Antibody Fv variants against a Terrabacteria thioredoxin family protein

Target sequence: MDVLLLTQNDCGFCTQAKELLARLSGEYGFSVSTLDLNSTGGQALAMCGGVLFPPGIFLDGEPFSYGRPSERKLRREIERRLRSVQGDAHAIP

Starting Fv, with each chain numbered sequentially: VH: EVKLEESGGGLVQPGGSMKLSCVASGFSLSIYFTNWVRQSPEKGLEWVAEILIMAYGVVTYYAESVKGRFTISSDKSKRSVYLQMNNLRAEDTGIYFCSLQVPPFNYWGQGTLVTVSS VL: QAVVTQESALTTSPGETVTLTCRSSTGAVTTANEPNWVQEKPDHLFTGLIGGISDRIPGVPARFSGSLIGDKAALTITGAQTDDEAIYFCALHYNGSLVFGGGTKLTVL

In silico complex, binder last:
Amino acid sequence: MDVLLLTQNDCGFCTQAKELLARLSGEYGFSVSTLDLNSTGGQALAMCGGVLFPPGIFLDGEPFSYGRPSERKLRREIERRLRSVQGDAHAIP
Amino acid sequence: EVKLEESGGGLVQPGGSMKLSCVASGFSLSIYFTNWVRQSPEKGLEWVAEILIMAYGVVTYYAESVKGRFTISSDKSKRSVYLQMNNLRAEDTGIYFCSLQVPPFNYWGQGTLVTVSS
Amino acid sequence: QAVVTQESALTTSPGETVTLTCRSSTGAVTTANEPNWVQEKPDHLFTGLIGGISDRIPGVPARFSGSLIGDKAALTITGAQTDDEAIYFCALHYNGSLVFGGGTKLTVL
């Protein structure tokens, strides 16, 4: 599982999202990439992913959320995706 | 470990065509960038083209000096990026590198030499 | 088109701290420019060092650090080693393009 964070400077929700994703990355073992929302690539991702306000969060390349981060929603979705992968591996004891 | 390998360079006459390839391994990501950058004694490092690869499509960008002559493309299933170069000129001579950006990190290949000479 | 300017050459000694700078002709360097630093060693060996201003690429020694200093991006080598003798390029993104500096030749004596 890979996560991309669209972020910018002087953005309180972006700081919250960075800190949250760092903790969750350590807990669940996924990778996190960061890209500035105002960069050329960041604008392309925001347009295609419907990100109206920073931060934008993409899970496995799919747009997940923008604006104020929600730890509860993130944990739920991360666990759902990881259970899908682990369920396939553990379904054959 | 991310590894990149360019290929397809060689000698070509002005006005000719050539296709470069870049094969990447050692990563599994849904969103990434690949750039072609060339090096010459006259101009140092010069960016040529960029492709942003997403789950649902690609976005491409070109240096003004190559627009209309060069096309960057990808085959995600082969983890490959290509640079089709048409109507080559002497000033296109150089060592061509592919550079993979997994934001914020960048990785470089070994380069492939392109010589455009009569 | 934007111009990216670097020192052409710098000399340092083993154990010293040296800072290379990267200036944009369009104004202050920001995160939107996605500044990054690349090392070139003989036979055209390019190794990425720093991206996103201060993010060290995995495997790059901790003596390399990136920052913004005033209006410029900067690469600092704390405790330079003779093996750090190389050419260092910075690159900045501008709306739809990427521009490299001319490179800084670092000599370690």

All structures and binding effects here are computed rather than measured, and may be mistaken.

The first variant changes heavy-chain Ser28 to Asp, Leu29 to Lys and Tyr56 to Phe, and light-chain Gly96 to Ala. Ser28 grazes target Asp2, Leu29 rests against it, Tyr56 meets target Cys48, and the Gly96 backbone hydrogen-bonds to target Thr40. Predicted binding is essentially unchanged, so the starting design remains the parent. The old contacts survive, while Lys29 adds hydrogen bonds to target Ser31 and Ser33, and Phe56 reaches target Gly49 and Pro63, for no net benefit.

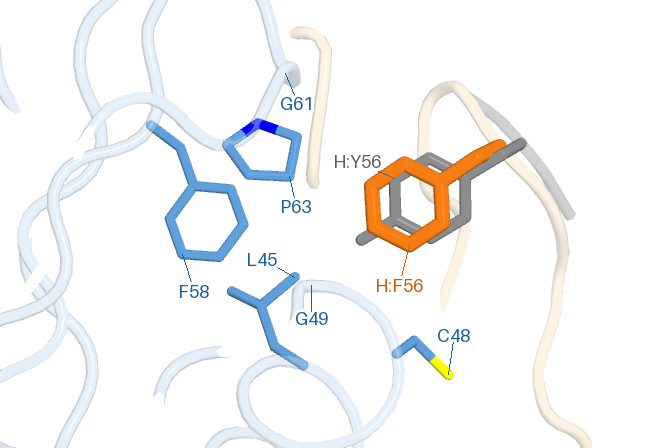
Heavy-chain Tyr56 to Phe near target Cys48, Gly49 and Pro63, with the old side chain gray, the new one orange and target residues blue. The close-ups each come from a single predicted structure, whose polar contacts are dashed; the text counts only contacts that most of the models share.

Next, heavy-chain Met54 changes to Leu, Tyr56 to Glu, Val59 to Tyr and Pro104 to Glu. Met54 lies against target Leu45 and Cys48, Tyr56 against Cys48, and Val59 and Pro104 brush target Ala44 and Thr34, respectively. The variant scores far below the parent and is dropped. It cannot be placed reliably on the target. A charge beside a nonpolar patch may be costly, but no change is isolated.

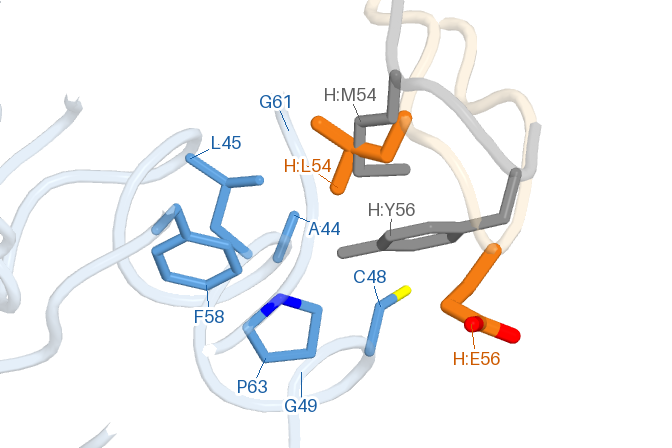
Heavy-chain Tyr56 to Glu and Met54 to Leu, laid onto the parent's pose near target Leu45 and Cys48.

Another variant changes heavy-chain Ser28 to Thr, Ala55 to Val, Gly57 to Ser and Val102 to Ile. Ser28, Ala55 and Val102 lightly touch target Asp2, Gly61 and Ser33, respectively, while Gly57 has no steady partner. Predicted binding is improved, and this becomes the parent. Val55 settles against Gly61, Ser57 grazes target Cys48, and the others stay peripheral. Slightly larger side chains may fill the rim better, though the credit belongs to the set.

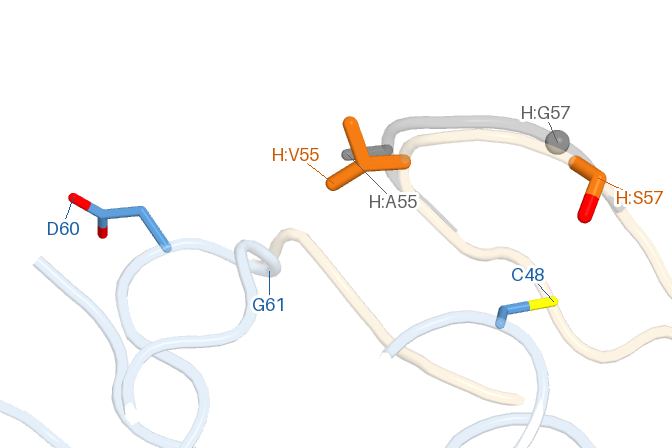
Heavy-chain Ala55 to Val and Gly57 to Ser beside target Cys48, Asp60 and Gly61.

Heavy-chain Gln101, a CDR-H3 residue with no lasting target contact, changes to Arg. The modelled interaction gets stronger, and Arg101 is carried forward. It only skims target Leu35, which hardly explains the gain. Its positive charge might suit a surface that includes target Asp36, but no salt bridge is seen.

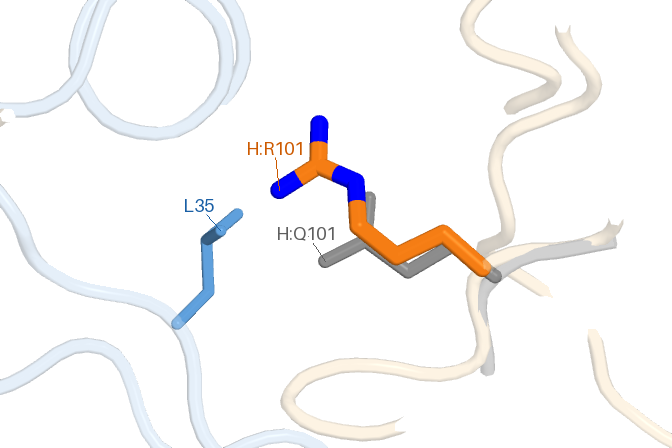
Heavy-chain Gln101 to Arg near target Leu35.

Heavy-chain Ser30 then changes to His and Val55 to Tyr. Ser30 hydrogen-bonds to target Asp2 through both backbone and side chain, and to the backbone of target Asp60; Val55 sits against target Gly61. By the model, this variant is less likely to bind, and the parent stays. Tyr55 gains a hydrogen bond to target Glu62. His30 still bonds to Asp2, but the bonds involving its own backbone and that of Asp60 disappear. The ring may fit this polar site less well than serine.

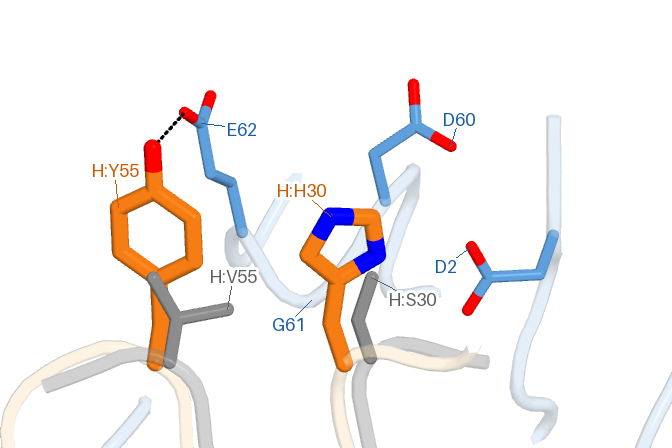
Heavy-chain Ser30 to His and Val55 to Tyr with target Asp2, Asp60, Gly61 and Glu62.

The next variant pairs heavy-chain Ile31 to Val with light-chain Ala32 to Gln. Ile31 nestles among target Leu4, Leu45, Phe58 and Gly61, and Ala32 contacts target Asn38. Predicted binding is sharply reduced, and neither change is kept. Gln32 still meets Asn38, but Val31 no longer reaches Phe58 or Gly61. Backbone hydrogen bonds from heavy-chain Ser30 to target Asp2 and heavy-chain Pro103 to target Thr34 also go. An underfilled hydrophobic pocket is a plausible cause, although Gln32 may contribute.

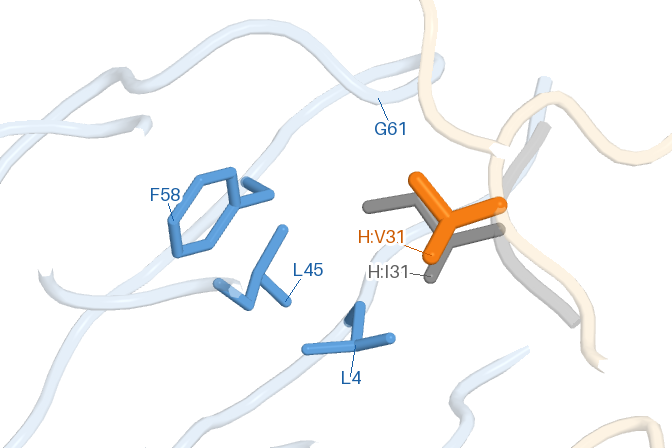
Heavy-chain Ile31 to Val among target Leu4, Leu45, Phe58 and Gly61.

Heavy-chain Ile31, in that same pocket, now changes alone to Asn. The modelled interaction gets much weaker, so Ile stays. Asn31 only brushes target Leu45 and Gly61, and neighboring heavy-chain Ser30 loses its bonds to target Asp2. A polar amide probably cannot replace isoleucine's hydrophobic fit, which also seems to hold the loop in position.

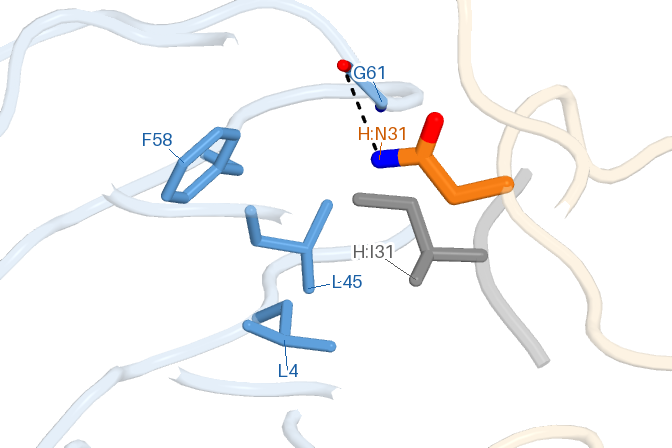
Heavy-chain Ile31 to Asn among target Leu4, Leu45, Phe58 and Gly61.

Heavy-chain Pro103 changes to Asn together with light-chain Thr31 to His. Pro103 lies against target Leu35 and forms a backbone-to-backbone hydrogen bond with target Thr34, while Thr31 hydrogen-bonds to target Asp36. This variant scores well below the parent and is set aside. His31 keeps the Asp36 bond and Asn103 still meets Leu35, but its bond to the Thr34 backbone now comes from the side chain. Losing proline's rigidity and the backbone pairing may be the cost.

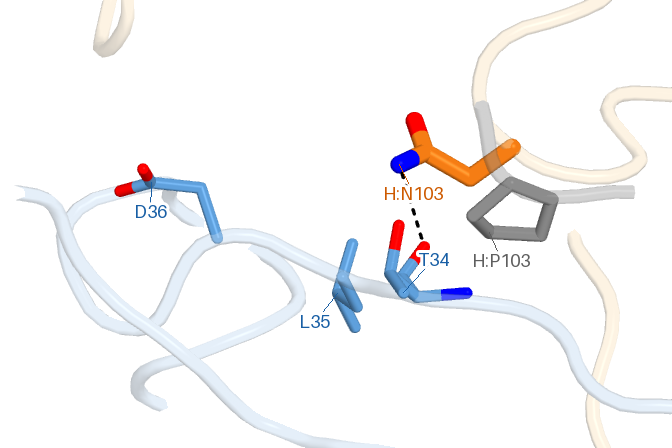
Heavy-chain Pro103 to Asn along target Thr34, Leu35 and Asp36.

In the following variant, heavy-chain Ser57 changes to Glu and Pro104 to Ile. They make only glancing contact with target Cys48 and Thr34, respectively. Predicted binding is reduced, and the parent is retained. Glu57 contacts Cys48 more fully and Ile104 still skims Thr34, but heavy-chain Pro103 loses its backbone pairing with Thr34 and its contact with target Leu35. This suggests that Pro104 shapes the loop for its neighbor.

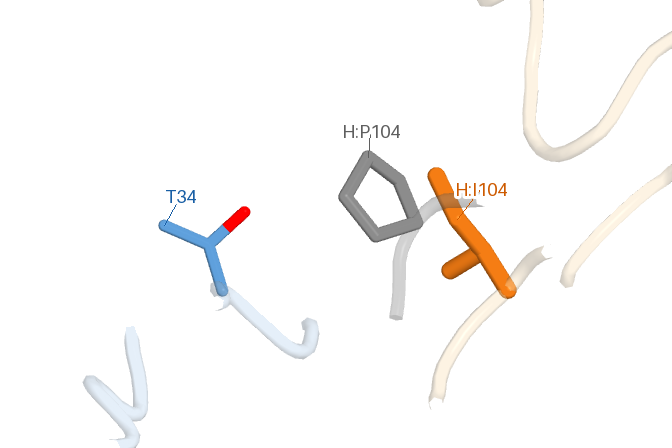
Heavy-chain Pro104 to Ile near target Thr34.

Heavy-chain Ile31 changes to Phe and light-chain Glu34 to Val. Ile31 occupies the pocket by target Leu4 and Phe58, and Glu34 rests against target Ser39. The variant is much less likely to bind, by the model, and is discarded. No dependable binding arrangement emerges. The ring may be too bulky for the pocket, though the loss of Glu34 could also matter.

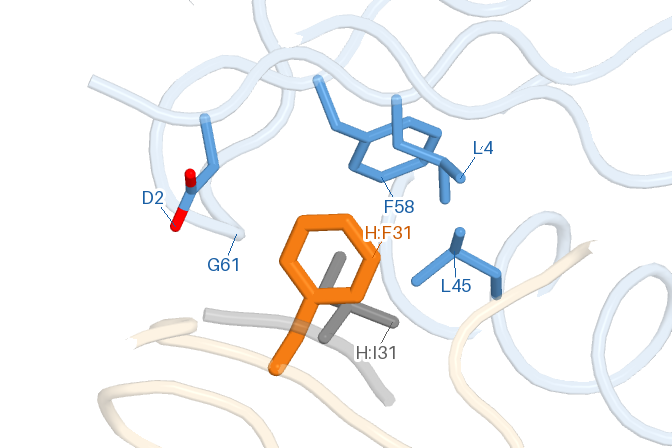
Heavy-chain Ile31 to Phe near target Leu4, Leu45, Phe58 and Gly61.

Heavy-chain Leu29, which leans on target Asp2, changes to Met. The variant scores above the parent and replaces it. Met29 has the same partner, so the contacts do not explain the gain. An unbranched, flexible side chain may sit more easily along the target's strands.

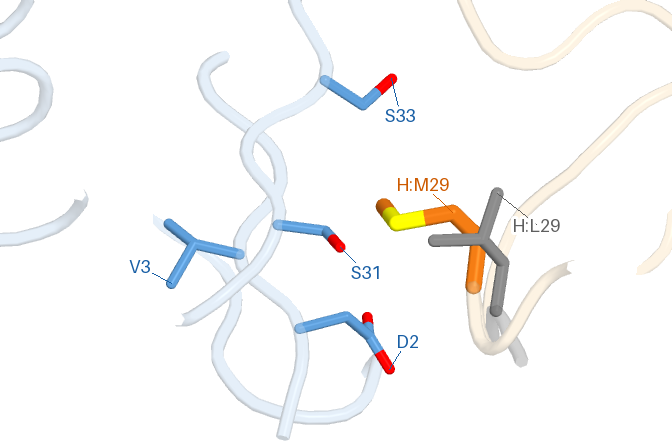
Heavy-chain Leu29 to Met beside target Asp2, Val3, Ser31 and Ser33.

Next come heavy-chain Met29 back to Leu, Ser30 to Asn and Leu52 to Val, with light-chain Tyr94 to Leu. Met29 contacts target Asp2, and Ser30 hydrogen-bonds to Asp2 and target Asp60. Leu52 grazes target Gly41 and Ala44, and Tyr94 grazes target Thr40. Predicted binding is greatly reduced, and the parent stands. Asn30 holds Asp60 but loses Asp2, Val52 skims target Leu45, Leu94 makes no steady contact, and light-chain Gly96 loses its Thr40 bond. Giving up the Asp2 bonds and undoing the Met29 gain probably both contribute.

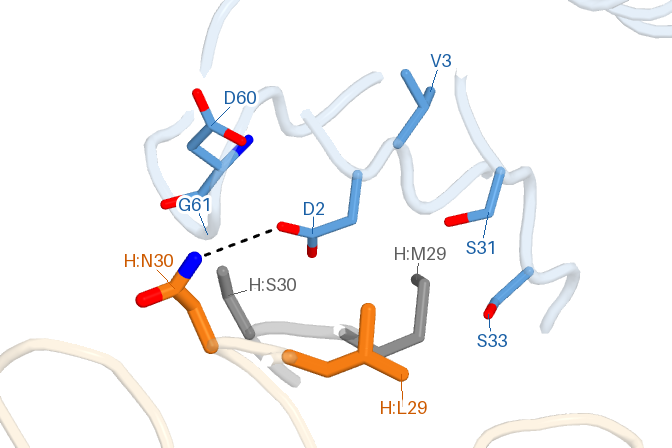
Heavy-chain Ser30 to Asn and Met29 to Leu near target Asp2, Ser31, Ser33 and Asp60.

A light-chain variant changes Thr31 to Ser, Ala32 to Leu, Asn95 to Tyr and Gly96 to Thr. Thr31 hydrogen-bonds to target Asp36, Ala32 meets target Asn38, Asn95 brushes target Thr40, and the Gly96 backbone bonds to Thr40. The modelled interaction gets weaker, so none is adopted. Ser31 switches to target Asn9, Leu32 stays on Asn38, Tyr95 takes over the Thr40 bond, and light-chain Glu34 leaves target Ser39. The added bulk may shift these loops into a poorer fit.

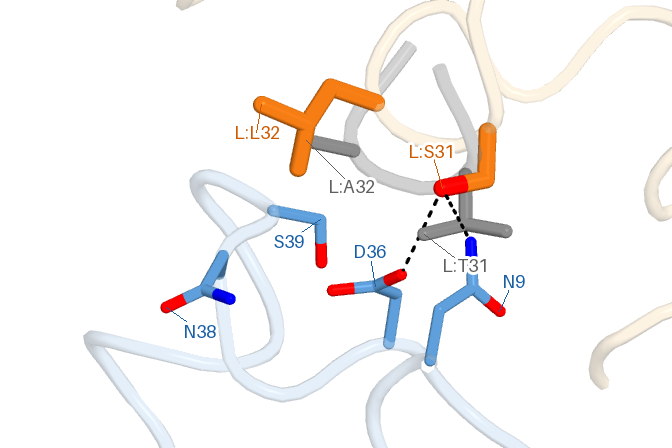
Light-chain Ala32 to Leu and Thr31 to Ser with target Asn9, Asp36, Asn38 and Ser39.

Heavy-chain Met29, lying against target Asp2, changes to Glu, and light-chain Tyr94, at the fringe of target Thr40, changes to Leu. Predicted binding is improved, and both enter the parent. Glu29 trades the Asp2 contact for a hydrogen bond to target Ser31, while Leu94 has no steady partner. Backbone bonds from heavy-chain Pro103 to target Ser33 and light-chain Gly96 to Thr40 are lost. The Ser31 bond may help, but Lys29 made one too in a variant with no net gain, so the cause is uncertain.

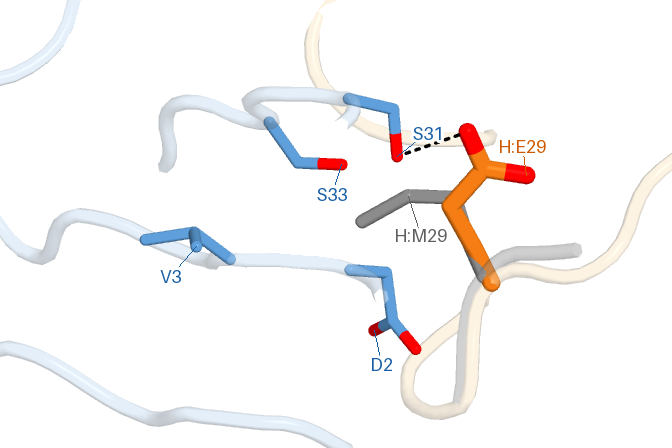
Heavy-chain Met29 to Glu beside target Asp2, Val3, Ser31 and Ser33.

Heavy-chain Tyr56, which in this parent hydrogen-bonds to target Glu62, changes to Ala. The variant scores about level with the parent, which is kept. Ala56 makes no lasting target contact, suggesting that the ring and its hydrogen bond add little.

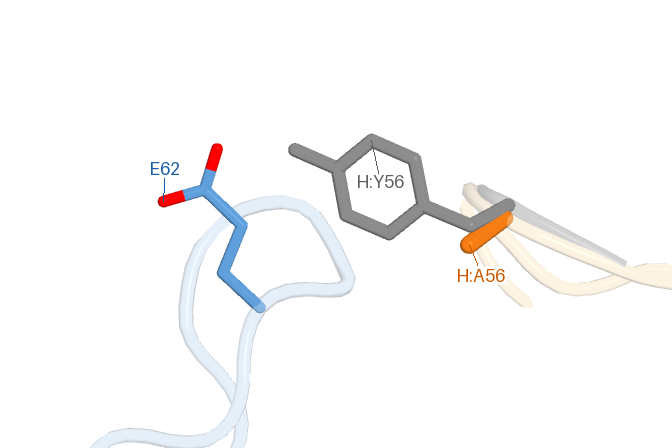
Heavy-chain Tyr56 to Ala near target Glu62.

The best design is the one that introduced Glu29, and it scores far above the start, with a confidently modelled interface. It carries heavy-chain Thr28, Glu29, Val55, Ser57, Arg101 and Ile102, and light-chain Leu94.

Final sequence: VH: EVKLEESGGGLVQPGGSMKLSCVASGFTESIYFTNWVRQSPEKGLEWVAEILIMVYSVVTYYAESVKGRFTISSDKSKRSVYLQMNNLRAEDTGIYFCSLRIPPFNYWGQGTLVTVSS VL: QAVVTQESALTTSPGETVTLTCRSSTGAVTTANEPNWVQEKPDHLFTGLIGGISDRIPGVPARFSGSLIGDKAALTITGAQTDDEAIYFCALHLNGSLVFGGGTKLTVL

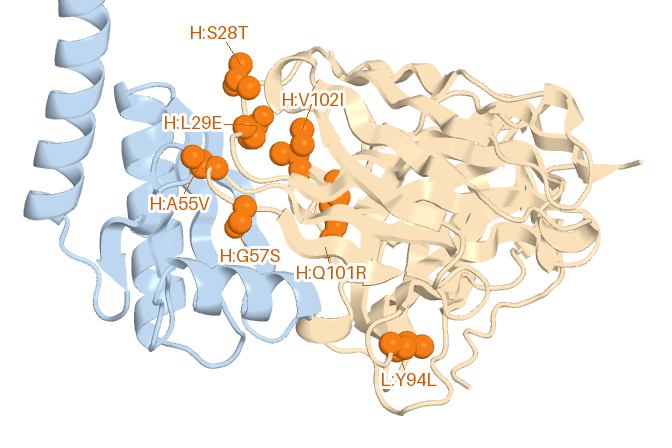
The final complex, with the target pale blue, the binder pale orange and side chains that differ from the start as orange spheres.

For this target, the predictions favor a mid-sized hydrophobic side chain at heavy-chain 31, with Ile filling the pocket of target Leu4, Leu45, Phe58 and Gly61. They also favor a small hydrogen-bonding Ser at heavy-chain 30 for target Asp2, and heavy-chain Pro103 and Pro104 for backbone pairing with target Thr34. Heavy-chain Phe33 and Met54 keep nonpolar contacts with target Leu35, Leu45 and Cys48, and light-chain Thr31, Ala32 and Glu34 meet target Asp36, Asn38 and Ser39, though none was tested alone.

The predicted gains come at the edges: a flexible side chain at heavy-chain 29, Arg at heavy-chain 101 and modest enlargements around the rim. Heavy-chain Tyr56 appears dispensable. The predictions argue against a polar residue at heavy-chain 31 and, less directly because other changes came along, against shrinking or enlarging Ile31, enlarging Ser30, replacing either proline or crowding the light-chain loops.